# Nanobody substitutions against the helix-turn-helix domain of DnaA

A histidine sat in the middle of this site, on a helix it shared with a glutamine and several small or aliphatic side chains. The target was the helix-turn-helix domain of DnaA from Bosea lathyri, and the binder was a 121-residue nanobody (VHH). All complexes described here were modeled, and every binding outcome is a prediction drawn from them, with nothing measured.

Target sequence: MGLQVNARLQHEIALMAARFRVEPEDIVGRSRLRMAGKARRAVWSRLVTRYPGGAFGIAALAQMFDRTPEAIRRGIEHHRSKRKYWKRPKTRKGKPS

Starting nanobody: QVQLVESGGRLVQTGGSLRLSCAASGDTSNIVSMGWFRQAPGKEREFVAAILGVDDEPYYADSVAGRFTISRDNAKNTVALQMNSLKPEDTAIYYCAAFKSRGPFRVETYWGQGTQVTVSS

Predicted structure:
Amino acid sequence: MGLQVNARLQHEIALMAARFRVEPEDIVGRSRLRMAGKARRAVWSRLVTRYPGGAFGIAALAQMFDRTPEAIRRGIEHHRSKRKYWKRPKTRKGKPS
Amino acid sequence: QVQLVESGGRLVQTGGSLRLSCAASGDTSNIVSMGWFRQAPGKEREFVAAILGVDDEPYYADSVAGRFTISRDNAKNTVALQMNSLKPEDTAIYYCAAFKSRGPFRVETYWGQGTQVTVSS
């Protein structure tokens, strides 16, 4: 995994762990804590949305988190269906990531 | 192992501006990103802004986007938060956070002691 890809992944894990008050290990692993599941799905959704172009596609996330592609897809869909309770990044044009 | 010291919090009027600063010291190797969280009395701590160390990509909560700007000085391991158009709702203790990598999927979080920002009407 390249240096920039690692940094982006670690940043999102740490940020969501802090926002949902769980440990980074709960996001990375298979913790069944409700807030860990929420944080993990947010990490997947944010990576796919912010970094289009394949580095964080469904297959890549599945490999990184040791899940099936369908589990990743369902998790992202679940998160997006609940987003009225989360603020999402602005969609206006700005600095590219 | 990482010490974070915030500064710059004070009383300001609605519509005013304020700049917070956070300096990291100690073992600052492998800090992936730094940012700001805040906690108002009787509320849970909330994310404000963060900046990714590798490319200075900024991240903002919707409530502050367009009013706050996060920036970084790599030479001093310092992160700053420029806060404009301040509202009473921005009143909180602002905490600096640093996220340090301990491996491919392992990150430690370090917190400062906080700096108080009060926005009067």

Numbering runs sequentially along each chain and follows no antibody scheme. The histidine was target H11, touched at the start by S33 in the nanobody's CDR1 and by L52 and Y59 in CDR2. CDR3 ran past target Q10 and A14, while framework residues covered target L15 and A18. Each variant was built on the current lead, meaning the best design up to that point, and compared with it.

## A50S

A50S was predicted to bind about as well as the starting design. In CDR2, A50 only grazed target H11, whereas the serine hydroxyl made a hydrogen bond to it. A new hydrogen bond has to repay the cost of stripping water from both partners, which may be why this one brought no clear gain. Alanine stayed.

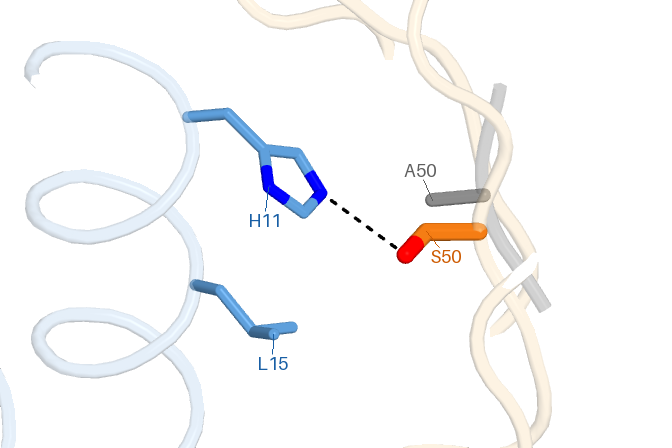
A50S beside target H11 and L15, with the old side chain in gray, the new one in orange and target residues in blue. Here and below, any dashes link polar atoms that lie close in one sampled model; only those that persist from model to model count as bonds in the text.

## F99I + S101D

This CDR3 pair was predicted to bind far worse. F99 had rested on target A14 and A18, and S101 had hydrogen-bonded to target Q10. The variant gave no reliable pose, so there were no new contacts to read. Losing the flat ring or bringing a charge to the interface could each have been responsible, and neither substitution was kept.

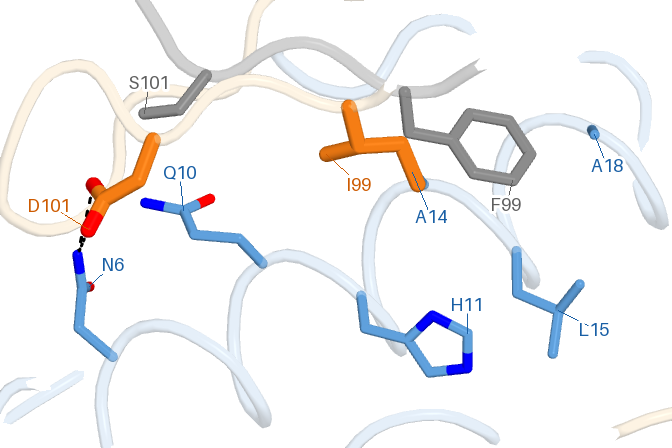
F99I + S101D, shown with target residues including Q10, A14 and A18.

## F99Y

Tyrosine at position 99 was expected to hurt. It still lay against target A14 but lost the contact phenylalanine had made with A18. The only chemical difference was a hydroxyl, so this nonpolar stretch of helix probably had little room or use for a polar tip on the ring. The starting design remained the current lead.

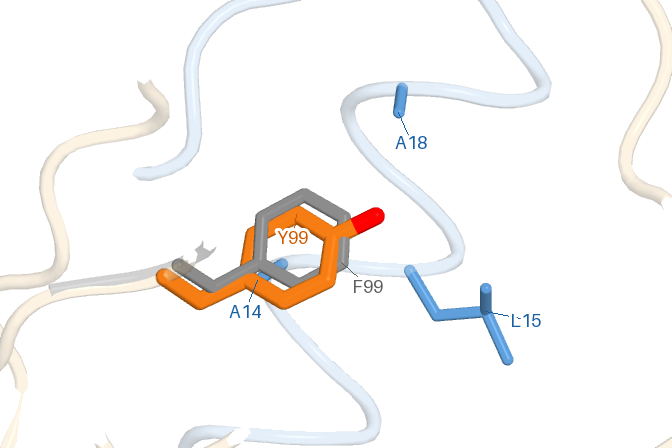
F99Y next to target A14, L15 and A18.

## G53F

G53F was predicted to bind better. Neither glycine nor phenylalanine at this CDR2 position touched the target consistently, but the neighbors gained contacts: nanobody V54 packed against target Q4, and the backbone of nanobody P58 hydrogen-bonded to target R50. Replacing a flexible glycine may have settled the loop into a more useful shape, an indirect effect. This variant became the current lead.

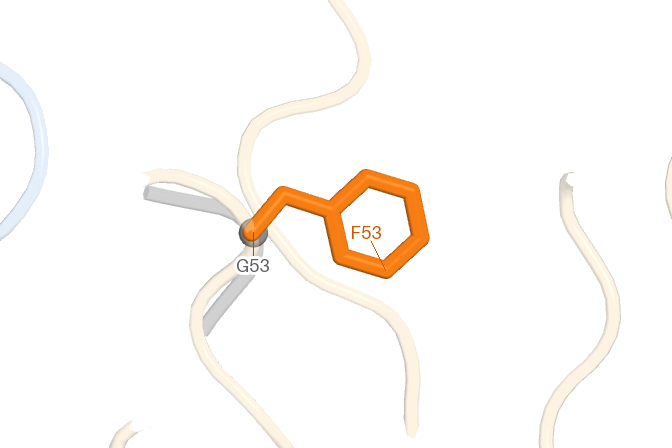
G53F, with no target residue near enough to be drawn.

## F105I + E108K

Together, these CDR3 substitutions were expected to help. F105 had sat against target L9, V28 and M64. Isoleucine kept L9 and V28 and exchanged M64 for I13 and F65, suggesting that a compact, branched side chain suited this hydrophobic patch. Position 108 had no lasting target contact as either glutamate or lysine, although the swap made the nanobody more positive.

Elsewhere, nanobody E44 gained a salt bridge to target R21, and nanobody V107 reached target I13. Nanobody V32, D55 and E57 lost contacts with target H11, Q4 and R8, respectively. Neither substitution was tested alone, so the credit belonged to the pair, and both were carried forward.

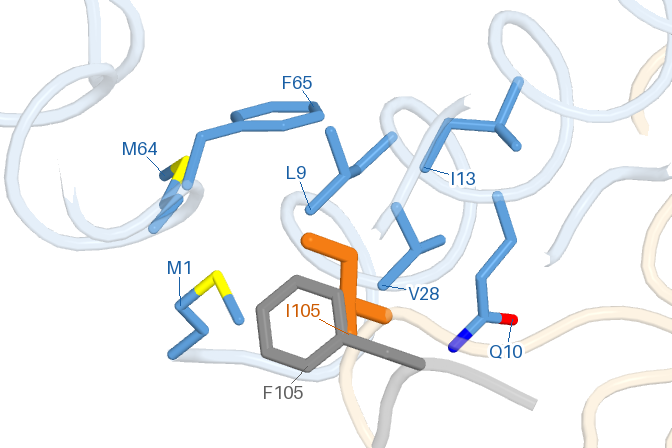
F105I among target L9, I13, V28, M64 and F65.

## S101G

Predicted binding improved with S101G. The CDR3 serine had hydrogen-bonded to target Q10, which glycine hardly touched. Nanobody L52 and V54 also came off target A7, and nanobody R45 lost a hydrogen bond to the backbone of target A18.

These losses did not explain the improvement. One possibility is that glycine, which allows backbone angles other residues resist, let CDR3 sit with less strain. S101G joined the current lead.

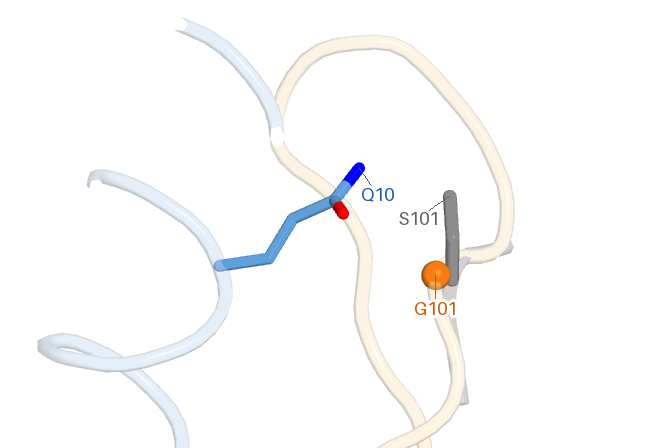
S101G alongside target Q10.

## F99V

F99V was predicted to bind far worse. In the current lead, F99 spanned target A14 and L15, but the shorter valine reached only A14. Nanobody F47 lost target R19, and nanobody V107 lost target I13.

CDR2 picked up contacts, including a salt bridge from E57 to target R8, yet these apparently could not make up for the poorer packing on the helix. Phenylalanine was retained.

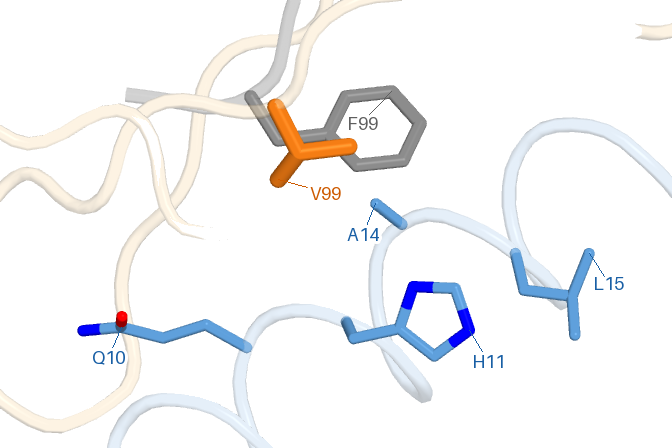
F99V with target Q10, H11, A14 and L15.

## S33N + V54R

Combining S33N with V54R was expected to hurt badly. S33 in CDR1 had both packed against target H11 and hydrogen-bonded to it, while V54 in CDR2 only brushed target A7 and R8. No trustworthy pose emerged for the variant. Asparagine may have crowded the histidine, or the new arginine may have been repelled by target R8. The two effects could not be separated, and the pair was dropped.

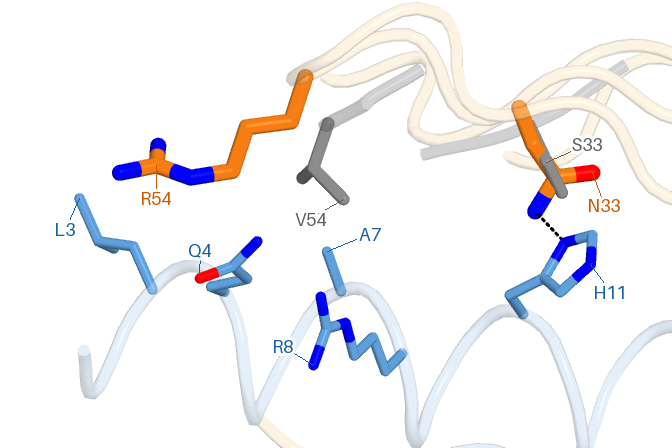
S33N + V54R near target Q4, A7, R8 and H11.

## V107I

Although it added just one carbon, V107I was predicted to bind far worse. The CDR3 valine had nestled among target Q10, I13, A14 and P24, and isoleucine kept all of these except I13. Nanobody F99 also lost target L15, W111 lost target A18, and the P104 backbone lost its hydrogen bond to target Q10.

Such scattered losses suggested that valine already filled the available space and that extra bulk nudged the loop off the helix. Valine stayed.

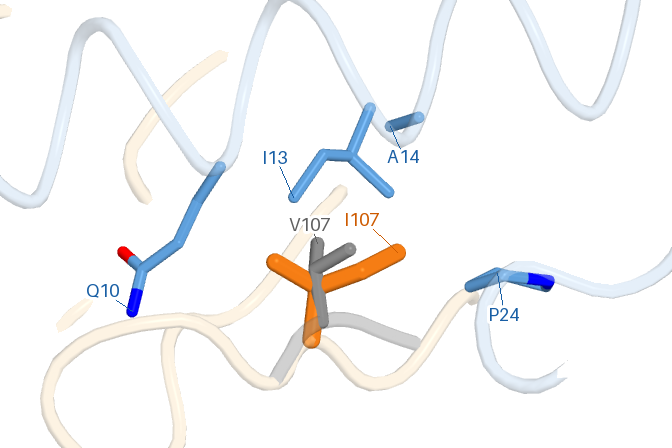
V107I amid target Q10, I13, A14 and P24.

## G101A + V107L

A large drop in binding was predicted for G101A + V107L. Locally little changed: alanine skimmed target Q10 as glycine had, and leucine touched the same target residues as valine. However, nanobody I105 lost target L9 and I13, and nanobody E44 no longer packed against target R21.

The contacts with target A7 and the A18 backbone that had vanished with S101G returned, with no apparent rescue. Crowding at 107 would fit the isoleucine result, but restoring a side chain at 101 could also have contributed. Neither was adopted.

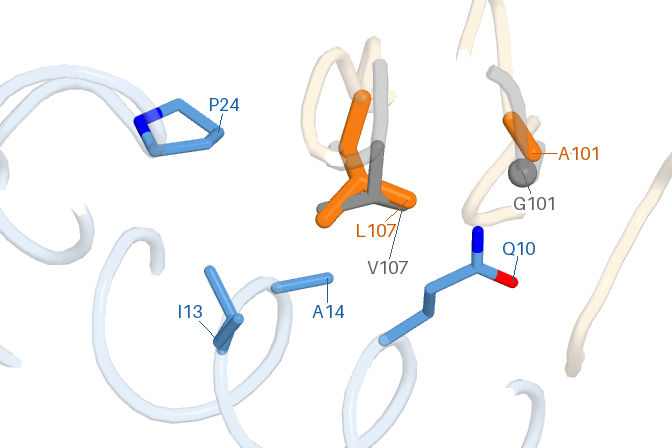
G101A + V107L, shown with target Q10, I13, A14 and P24.

## L52G

The L52G variant was predicted to bind worse. Leucine in CDR2 had leaned on target H11, and glycine left almost nothing there to touch it. In CDR3, F99 lost target L15 and the P104 backbone lost its bond to target Q10. The leucine probably both covered the histidine ring and helped seat the nanobody, and it was kept.

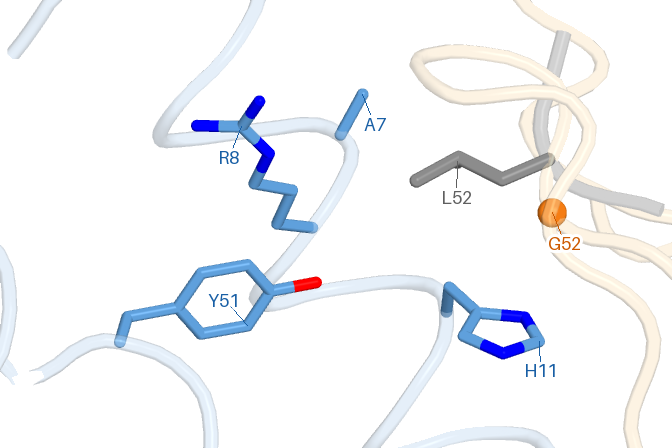
L52G near target A7, R8, H11 and Y51.

## G103V

G103V was expected to hurt. The glycine backbone in CDR3 had hydrogen-bonded to target Q10, whereas valine made only slight contact. Nanobody R102 took up a backbone bond to Q10, and R45 regained its bond to the target A18 backbone, but I105 slipped away from target I13 and F65.

A branched residue likely reshaped this turn at the expense of the hydrophobic packing just beyond it. The current lead was unchanged.

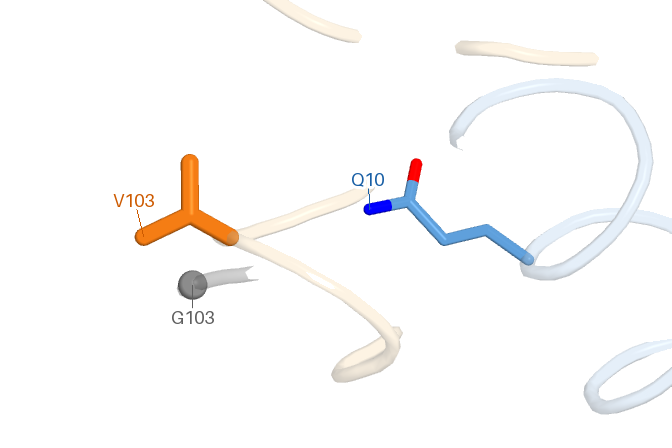
G103V beside target Q10.

## V107F

Phenylalanine at 107 was predicted to bind far worse than valine. Where valine had fitted among target Q10, I13, A14 and P24, the variant could not be placed on the target with confidence. As with the other enlargements here, a lack of room was the simplest reading, and the substitution was discarded.

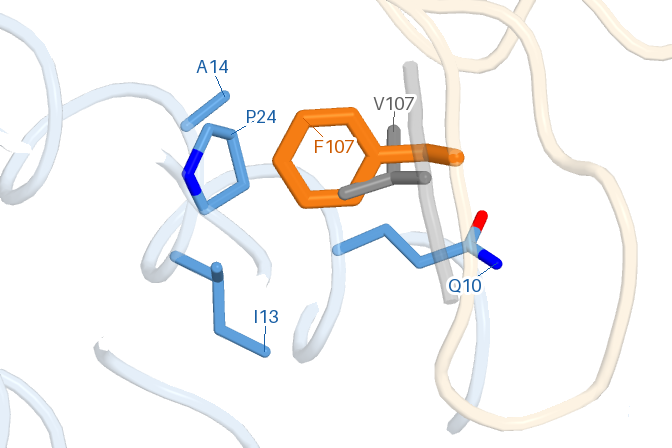
V107F with target Q10, I13, A14 and P24.

## Y59F

Y59F was expected to make little difference. Either ring at this CDR2 position packed against target H11 and R50. Nanobody R45 and L52 regained their contacts with target A18 and A7 without a clear benefit. The ring therefore seemed to do the work, with the hydroxyl dispensable, and the current lead kept its tyrosine.

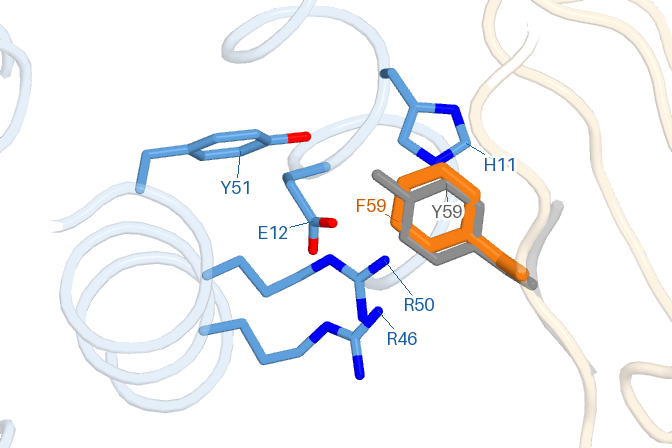
Y59F near target H11, R50 and Y51.

## P104L

Predicted binding was essentially unchanged by P104L. Proline and leucine at this CDR3 position both hydrogen-bonded to target Q10 through the backbone. The carbonyl is available whatever the side chain, which probably explains the tolerance. The substitution was not carried forward.

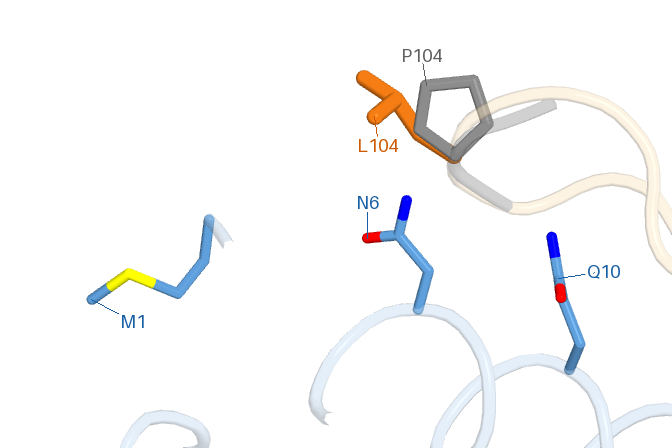
P104L with target M1, N6 and Q10.

## F99L

F99L was expected to hurt considerably. Leucine held on to target A14 and touched Q10 and H11, but gave up L15. Nanobody S33 stopped packing against target H11 and F47 lost target R19, while D55 gained a hydrogen bond to target Q4.

Being large and hydrophobic was apparently not enough here. Taken with valine and tyrosine, this result pointed to a preference for a flat, wholly nonpolar ring, so F99 remained.

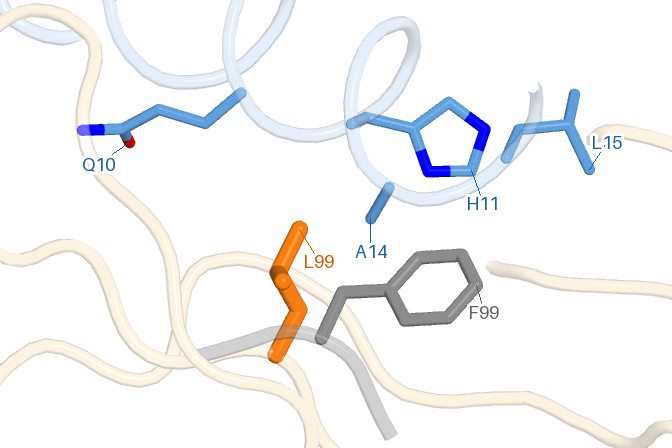
F99L against target Q10, H11, A14 and L15.

## R106E

Despite reversing a charge, R106E was predicted to bind about the same. Both arginine and glutamate at this CDR3 position hydrogen-bonded to target Q10 through the backbone, so the side chain probably faced solvent. Arginine stayed in place.

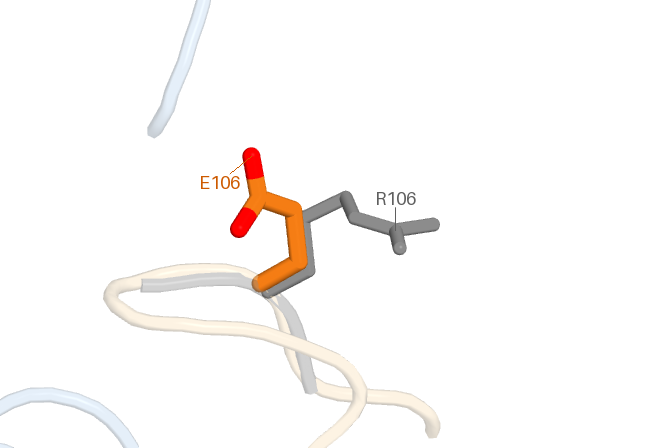
R106E, with no target residue close enough to appear.

## The resulting design

The best design overall carried G53F + S101G + F105I + E108K. It was predicted to bind far better than the starting nanobody, and its interface was modeled with confidence.

Final sequence: QVQLVESGGRLVQTGGSLRLSCAASGDTSNIVSMGWFRQAPGKEREFVAAILFVDDEPYYADSVAGRFTISRDNAKNTVALQMNSLKPEDTAIYYCAAFKGRGPIRVKTYWGQGTQVTVSS

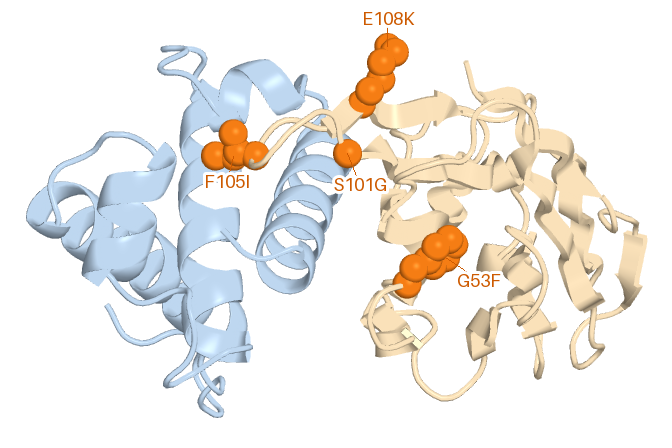
The whole final complex, with the target in pale blue, the nanobody in pale orange and side chains that differ from the start as orange spheres.

## What the predictions favored against this target

The predictions favored a close fit along the target helix running through Q10, H11, A14 and L15. They called for phenylalanine at nanobody position 99, over target A14 and L15, and a side chain no bigger than valine at 107, among target Q10, I13, A14 and P24. Isoleucine at 105 occupied the patch formed by target L9, I13, V28 and F65, though it was favored only as a pair with K108.

Around target H11, the best design used a small hydrogen-bonding serine at nanobody position 33, a leucine at 52 and an aromatic ring at 59. Target Q10 was held by the CDR3 backbone, with glycine preferred at 101 and 103 and some side-chain freedom at 104 and 106. Phenylalanine was favored over glycine at 53, apparently indirectly.

At the rim, nanobody E44, D55 and E57 paired with target R21, R8 and R50, and framework F37, F47 and W111 covered the area of target L15, A18 and R19. None of those positions was varied, so their importance rested on modeled contacts alone.

The predictions argued against enlarging nanobody position 107, replacing F99, removing the L52 side chain, putting valine at 103 or combining S33N with V54R. They also warned against trading core packing for extra polar contacts, which repeatedly appeared in variants expected to bind no better, or worse.